The binder covered a patch of β-sheet and adjoining loops on the eukaryotic U6 snRNA-associated Sm-like protein LSm3. The strands there displayed a mixture of nonpolar and polar side chains, and the loops added charged ones.

Target sequence: MADTEGAGTSSVSEPLDLVRLSLDEIVFVKLRGDRELKGRLHAYDSHCNLVLGDVEETIYVVEEDENEQEHIRTIKKQEEMLFVRGDSVVLISPQA

The starting design, a 64-residue minibinder: GLSKKERREKIRALRSLARQYKRRQQDTKDHEAEGGDPVFVQQMKDLGERVYKRVTKRILKKYQ

The two are predicted to dock like this:
Amino acid sequence: MADTEGAGTSSVSEPLDLVRLSLDEIVFVKLRGDRELKGRLHAYDSHCNLVLGDVEETIYVVEEDENEQEHIRTIKKQEEMLFVRGDSVVLISPQA
Amino acid sequence: GLSKKERREKIRALRSLARQYKRRQQDTKDHEAEGGDPVFVQQMKDLGERVYKRVTKRILKKYQ
Repeated sequence: MADTEGAGTSSVSEPLDLVRLSLDEIVFVKLRGDRELKGRLHAYDSHCNLVLGDVEETIYVVEEDENEQEHIRTIKKQEEMLFVRGDSVVLISPQA
Repeated sequence: GLSKKERREKIRALRSLARQYKRRQQDTKDHEAEGGDPVFVQQMKDLGERVYKRVTKRILKKYQ
């Protein structure tokens, strides 16, 4: 049985709509500077400022060996909570 | 009891926790002073308090 909400008006097309659905869920956050975060979204605002809990940060470092071959090395860091400024956020992706 | 070594480790861990808590409190104050949304600032405070309590309990349990 369809109701008025099922009339095709429930498109999730704006970034903040996806973020709202991800409250208290695990999210992936791409930051400027080859940094990525995975953590539980505790809070957000309209400027994409975020508070994350149980955070794993991945930093990608490009290094050249003596043969001028590029290698990607990753550095992982753990944080109990992290405040993220919205101006650093490139992408937020739900992982739940 | 704790040994002398374990007692010093416990104290060191609690001091580290206090420094981290103070830094997070300052981050919250700075964001509030920049005009951060009051609801969001309160959520920063709420998680900060939960983390402080959780880590304190973990340290006390480890060194009981």

Two binder helices met this surface. From the first, Arg24, His31 and Glu34 reached the target's Met81, Phe83 and Arg85, respectively. The second ran from Phe40, which lay on the strands, to Arg54 and Arg58, which paired with acidic loop residues of the target. All structures and shifts in binding described here came from computation, not from measurement. Each mutant was made from, and compared with, the best design up to that point, called the baseline.

The first mutant had phenylalanine in place of Leu47, a second-helix residue that lay against the target's His42, Val51 and Met81. Predicted binding was stronger, and the mutant became the baseline. The ring kept those partners and also reached target Gly53. Elsewhere, binder Gln20 gained hydrogen bonds to the backbone of target Glu80 and Met81, while binder Met44 left target Val51 and binder Arg54 lost its salt bridge to target Glu80. Wider coverage of the sheet or the new hydrogen bonds may have outweighed the losses.

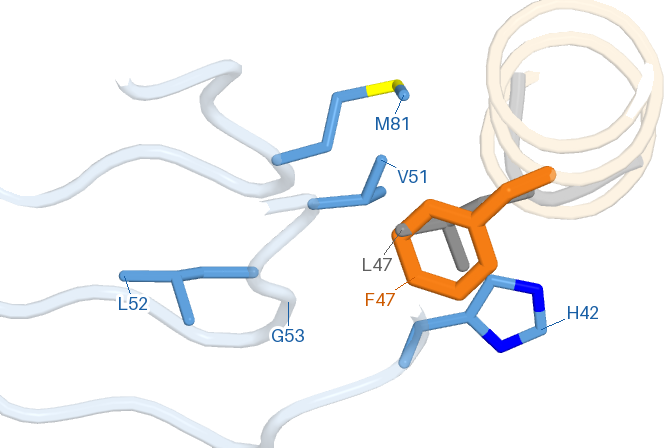
Phenylalanine (orange) in place of Leu47 (gray), with target His42, Val51, Leu52, Gly53 and Met81 in blue. Here and below, any dashes link polar atoms that lie close in one sampled model; the text goes by what most predictions agree on, which may be fewer bonds.

Valine in place of Phe47 exchanged that ring, with its contacts to target His42, Val51, Gly53 and Met81, for a small branched side chain. This mutant outperformed the baseline in silico and replaced it. Valine held all of those partners but Gly53, and binder Tyr52 settled against target Glu80 and Met81. Hydrogen bonds from binder Gln20 to target Met81 and from binder Arg50 to target His42 disappeared. Since both a larger and a smaller residue did better than leucine, size alone did not explain the order, and the contacts gave no clear answer.

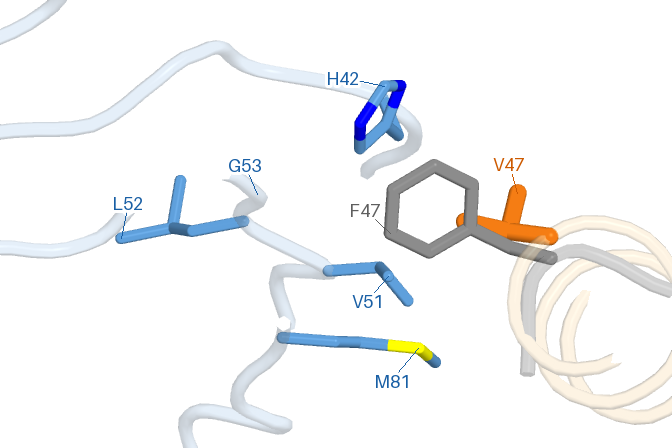
Valine in place of Phe47, beside target His42, Val51, Leu52, Gly53 and Met81.

On the first helix, tyrosine was tried in place of Gln20, whose amide was hydrogen-bonded to the backbone of target Glu80. The change was expected to hurt, and glutamine stayed. Tyrosine made hydrogen bonds to the target's Glu79 and to its backbone at Glu80 and Met81. However, binder Arg24, one turn away, lost its salt bridge to Glu79, its hydrogen bond to Met81 and its contact with Leu82 on the target. The bulky ring probably competed with its neighbor for the same stretch of target.

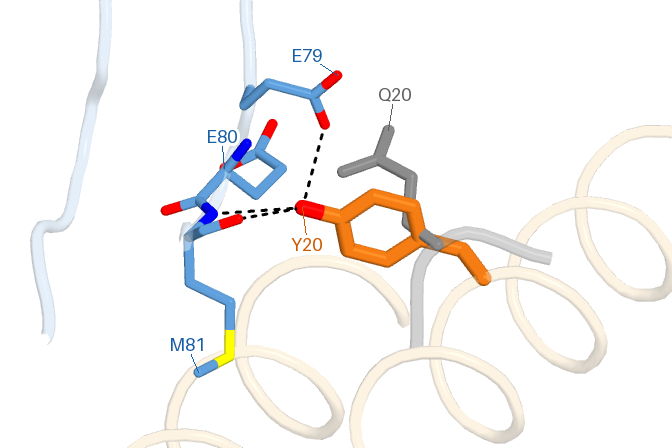
Tyrosine in place of Gln20, with target Glu79, Glu80 and Met81.

Another mutant carried lysine in place of Arg24. The arginine paired with target Glu79, donated a hydrogen bond to the backbone of Met81, and lay along Met81 and Leu82. Predicted binding was far weaker, so the change was dropped. Lysine preserved the salt bridge and the packing but not the backbone hydrogen bond, and binder Tyr52 came away from the target. Positive charge was apparently not enough here, perhaps because lysine lacks arginine's broad, flat end group.

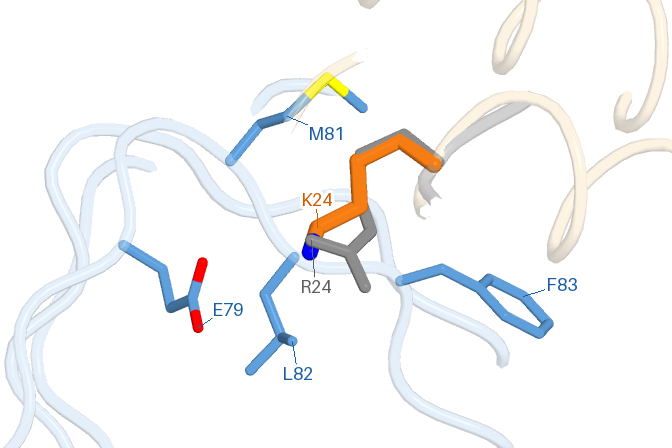
Lysine in place of Arg24, near target Glu79, Met81, Leu82 and Phe83.

Threonine in place of Gln43 altered a second-helix residue that rested on target Ala43. The mutant underperformed by a wide margin in silico and was set aside. Threonine only grazed Ala43, and binder Tyr52 lost its contacts with target Glu80 and Met81. The shorter side chain probably could not span the gap to the strand, and its branching at the β-carbon may have suited this part of the helix poorly.

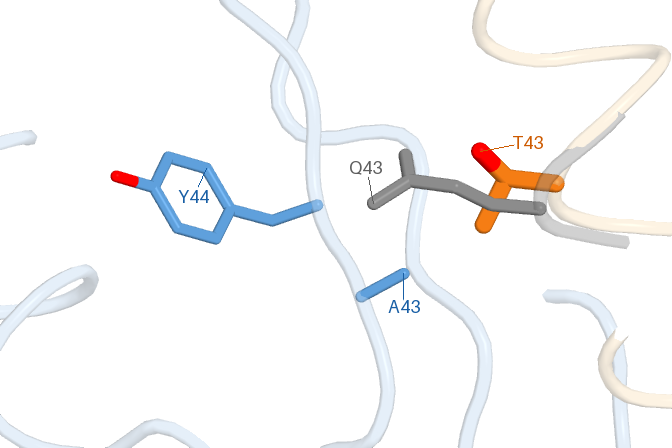
Threonine in place of Gln43, opposite target Ala43 and Tyr44.

Valine was then put in place of Phe40, whose ring sat among the target's Ala43, Tyr44, Asp45, Asn49, Leu50, Val51 and Phe83. This mutant was expected to be a much weaker binder and was not kept. It could not be placed reliably on the target, so its contacts were unknown. A likely reason was that valine was too small to fill the space the ring had occupied.

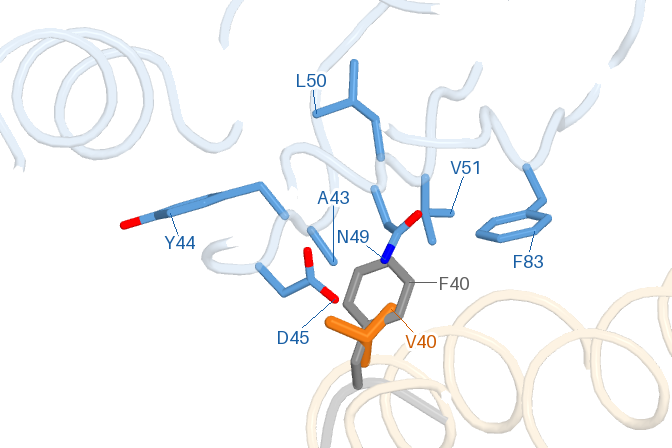
Valine in place of Phe40, overlaid on the earlier design's pose, with target Ala43, Tyr44, Asp45, Asn49, Leu50, Val51 and Phe83.

Toward the far end of the second helix, histidine went in place of Arg58, which formed a salt bridge with target Glu80. The change was predicted to be neutral, and the baseline stood. Histidine had no lasting contact with the target. The ion pair probably contributed little, as is common at the rim of an interface, where water competes for the charges.

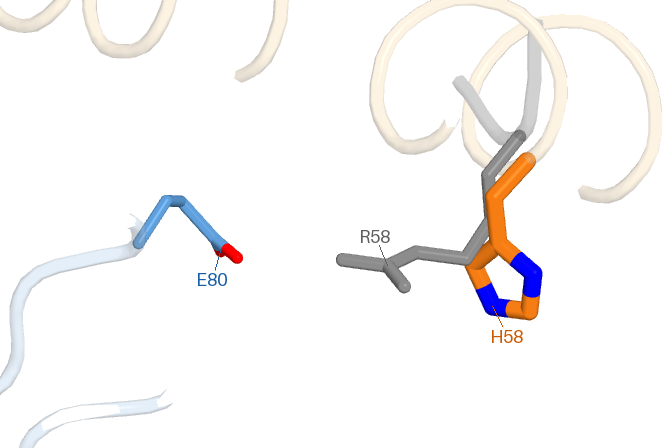
Histidine in place of Arg58, with target Glu80.

Serine in place of Met44 changed a second-helix side chain that leaned on target Phe83. Predicted binding was weaker, and methionine was retained. Serine made only glancing contact with the target's Val51, Met81 and Phe83. A small polar group presumably left this nonpolar patch poorly covered.

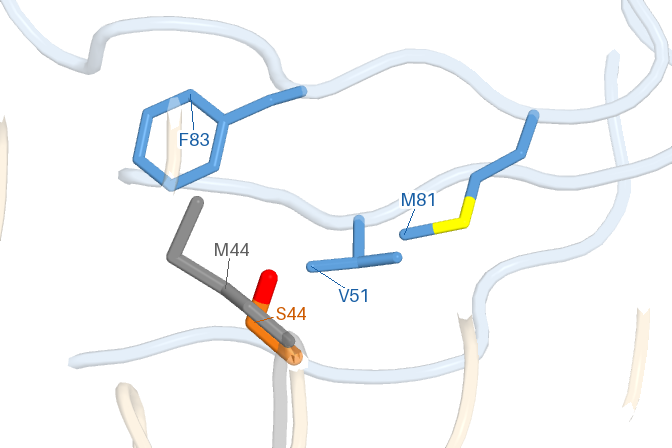
Serine in place of Met44, facing target Val51, Met81 and Phe83.

The same contact with target Phe83 was tested with valine in place of Met44. This change was predicted to be strongly deleterious and was discarded. Valine touched both Val51 and Phe83 on the target, although binder Tyr52 lost its hold on target Glu80 and Met81. Because valine fared worse than serine, nonpolar character alone could not account for the results. A rigid, β-branched residue may have disturbed the helix or its seating where flexible methionine could adapt.

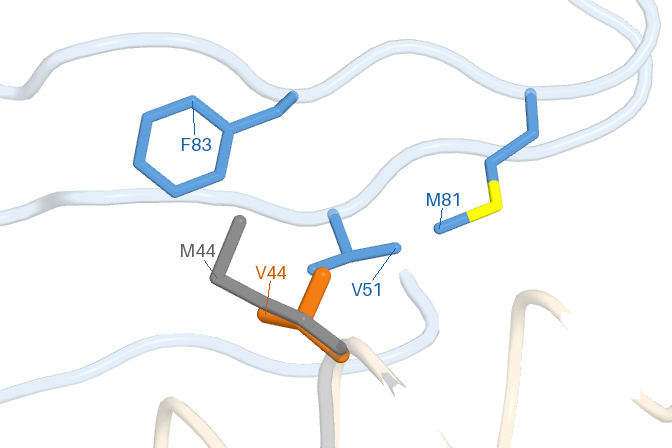
Valine in place of Met44, facing target Val51, Met81 and Phe83.

Phenylalanine was tried in place of Arg24, the first-helix residue that bonded to target Glu79 and the Met81 backbone while lying against Met81 and Leu82. The mutant was expected to be a stronger binder and became the baseline, with Val47 carried along. The ring gave up both polar interactions but contacted the target's Val51, Met81, Leu82 and Phe83. Binder Leu17, Tyr21 and Met44 gained contacts with target Glu80, Met81 and Val51, respectively, while binder Val47 and Tyr52 drew back from Met81. Burying this nonpolar patch probably repaid the lost bonds. Taken with the lysine result, this suggested that a broad, flat side chain mattered more here than charge.

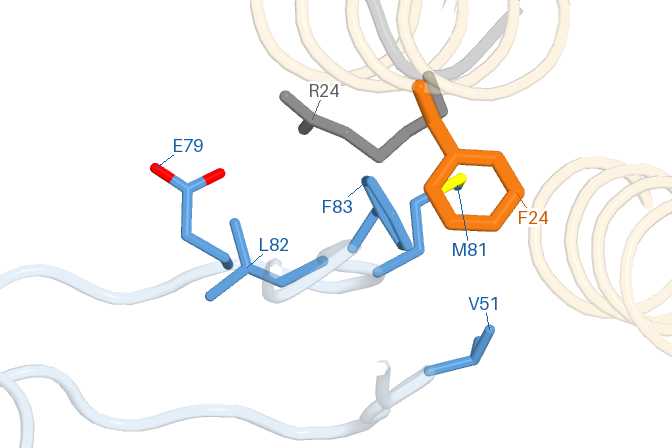
Phenylalanine in place of Arg24, with target Val51, Glu79, Met81, Leu82 and Phe83.

Arginine in place of Val55 brought a positive charge to a second-helix position that touched target Glu80. Predicted binding was about the same, so valine remained. Arginine kept the contact and added a salt bridge to Glu80, but binder Arg58 lost its own bridge to that residue. One ion pair seemed simply to have replaced another.

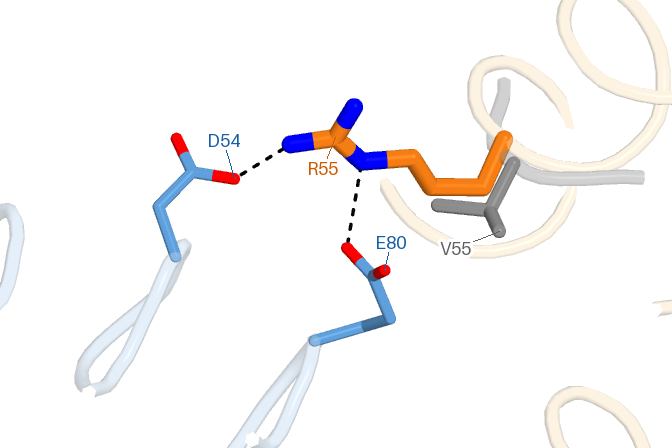
Arginine in place of Val55, near target Asp54 and Glu80.

The next mutant had asparagine in place of Arg58, still the salt-bridge partner of target Glu80 in the baseline. It performed on a par with the baseline in silico and was not adopted. Asparagine found no stable partner on the target. As with histidine, the result suggested that this outlying bridge was dispensable.

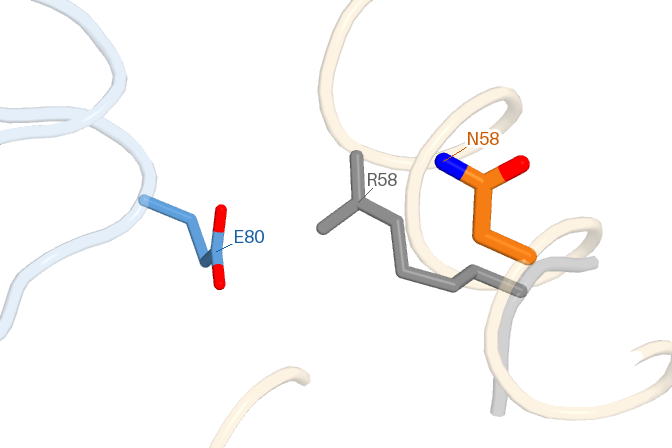
Asparagine in place of Arg58, with target Glu80.

Methionine went in place of Tyr52, a second-helix residue that by now only brushed target Met81. The change was expected neither to help nor to hurt, and tyrosine stayed. Methionine's contact with Met81 was just as faint. With Phe24 in the binder, this position probably lay too far out for the exchange to matter.

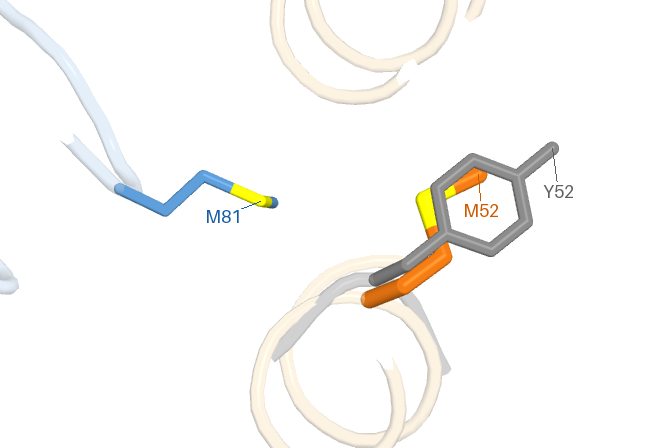
Methionine in place of Tyr52, beside target Met81.

Phenylalanine in place of Tyr21 removed the hydroxyl from a first-helix ring that rested against target Met81. Predicted binding was essentially unchanged, and the baseline was kept. The new ring sat against Met81 too, which implied that the contact relied on the ring and had little use for the hydroxyl.

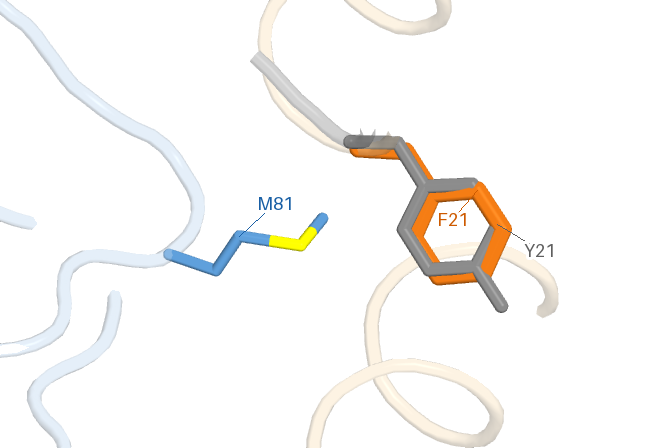
Phenylalanine in place of Tyr21, beside target Met81.

Farther along the first helix, phenylalanine was put in place of His31, which contacted target Phe83. This was predicted to be neutral and was not carried forward. Phenylalanine stayed on Phe83 and also reached target Asn49. Binder Gln20 gained packing against target Glu80, while binder Met44 slipped off target Val51. The small gains and losses may have cancelled.

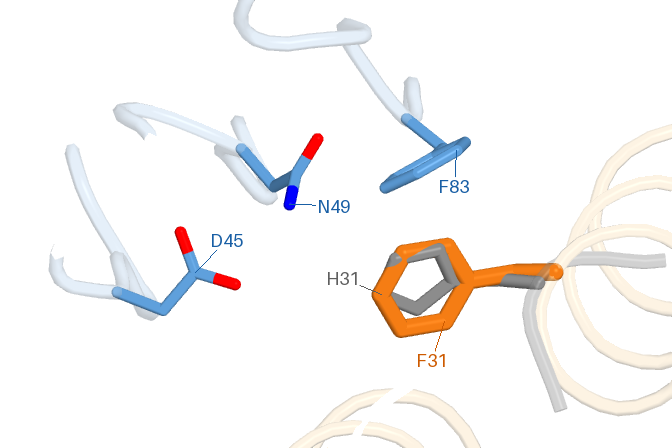
Phenylalanine in place of His31, with target Asp45, Asn49 and Phe83.

Leucine in place of Arg50 took the charge from a second-helix residue that was only lightly in touch with target His42. The mutant was expected to bind about as well as the baseline, which remained in place. Leucine made no persistent contact with the target, so neither side chain appeared to contribute much.

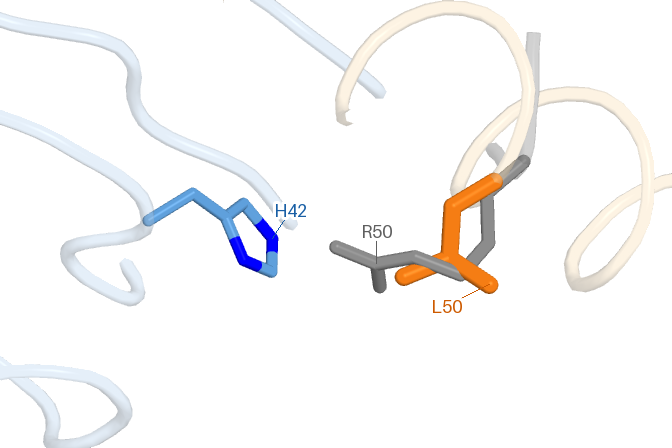
Leucine in place of Arg50, near target His42.

Glutamate was tried in place of Val55, which lay against target Glu80. In silico the mutant roughly matched the baseline, and valine was retained. Glutamate still touched Glu80, but its charge sat close to the like charges of target Asp54 and Glu80, and binder Arg58 lost its salt bridge. Since neither arginine nor glutamate shifted the outcome, charges at this position were probably well screened by water.

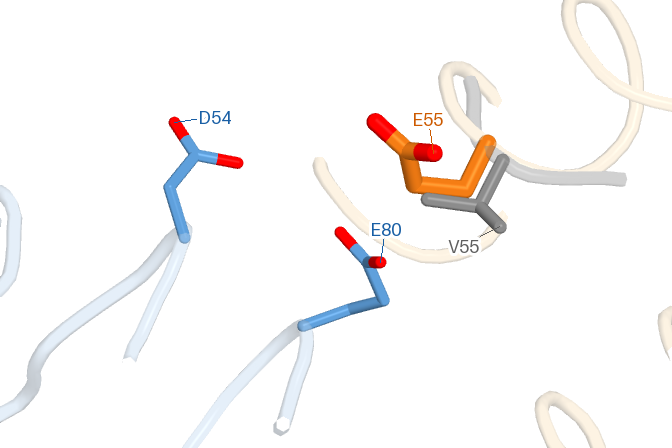
Glutamate in place of Val55, near target Asp54 and Glu80.

Valine in place of Phe40 was also made in the baseline containing Phe24, where the ring at position 40 still contacted target Ala43, Tyr44, Asp45, Asn49, Leu50, Val51 and Phe83. Predicted binding was much weaker, and the change was rejected. Valine reached only Asp45, and binder Met44 lost contact with target Val51. The aromatic ring on the first helix evidently could not make up for the loss of this one.

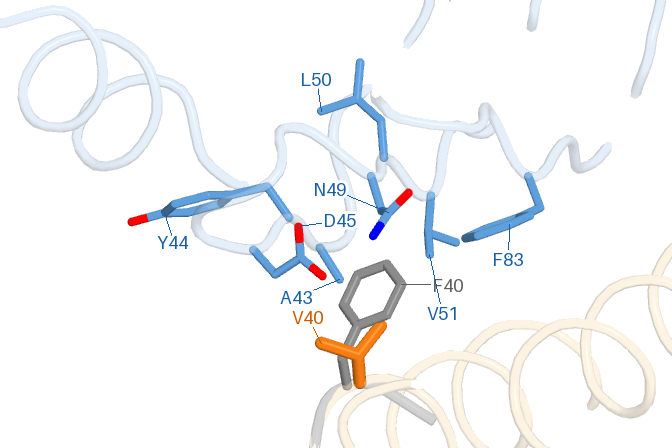
Valine in place of Phe40, with target Ala43, Tyr44, Asp45, Asn49, Leu50, Val51 and Phe83.

The best design overall had phenylalanine in place of Arg24 and valine in place of Leu47. It was expected to be a far stronger binder than the starting design, and its interface was modelled with confidence.

Its sequence: GLSKKERREKIRALRSLARQYKRFQQDTKDHEAEGGDPVFVQQMKDVGERVYKRVTKRILKKYQ

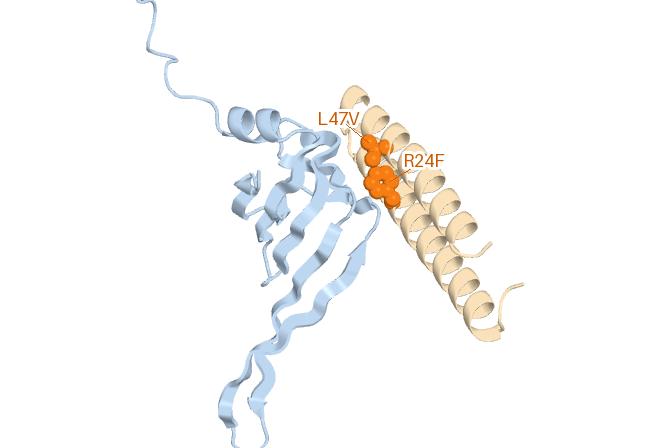
The whole final complex, with the target in pale blue, the binder in pale orange, and the side chains that differ from the start, Phe24 and Val47, as orange spheres.

Overall, the predictions favored a binder that covered the target's nonpolar Val51, Met81 and Phe83 from both helices. Phenylalanine was preferred at binder position 40, where it spread over the strands around target Ala43 and Val51, and at position 24, where it did better than arginine, which in turn did far better than lysine. The long, flexible side chains of binder Gln43 and Met44 were favored for reaching target Ala43 and Phe83. At position 47, valine was the best of the nonpolar residues tried, for reasons the contacts left open.

Binder positions 21, 31, 50, 52, 55 and 58 tolerated the changes tested, and adjusting the charge at 55 or 58 opposite the target's acidic loops brought no predicted gain. The changes to avoid, according to the predictions, were shrinking Phe40, putting short or β-branched residues at 43 or 44, using lysine at 24, and placing tyrosine at 20, at least while arginine occupied position 24.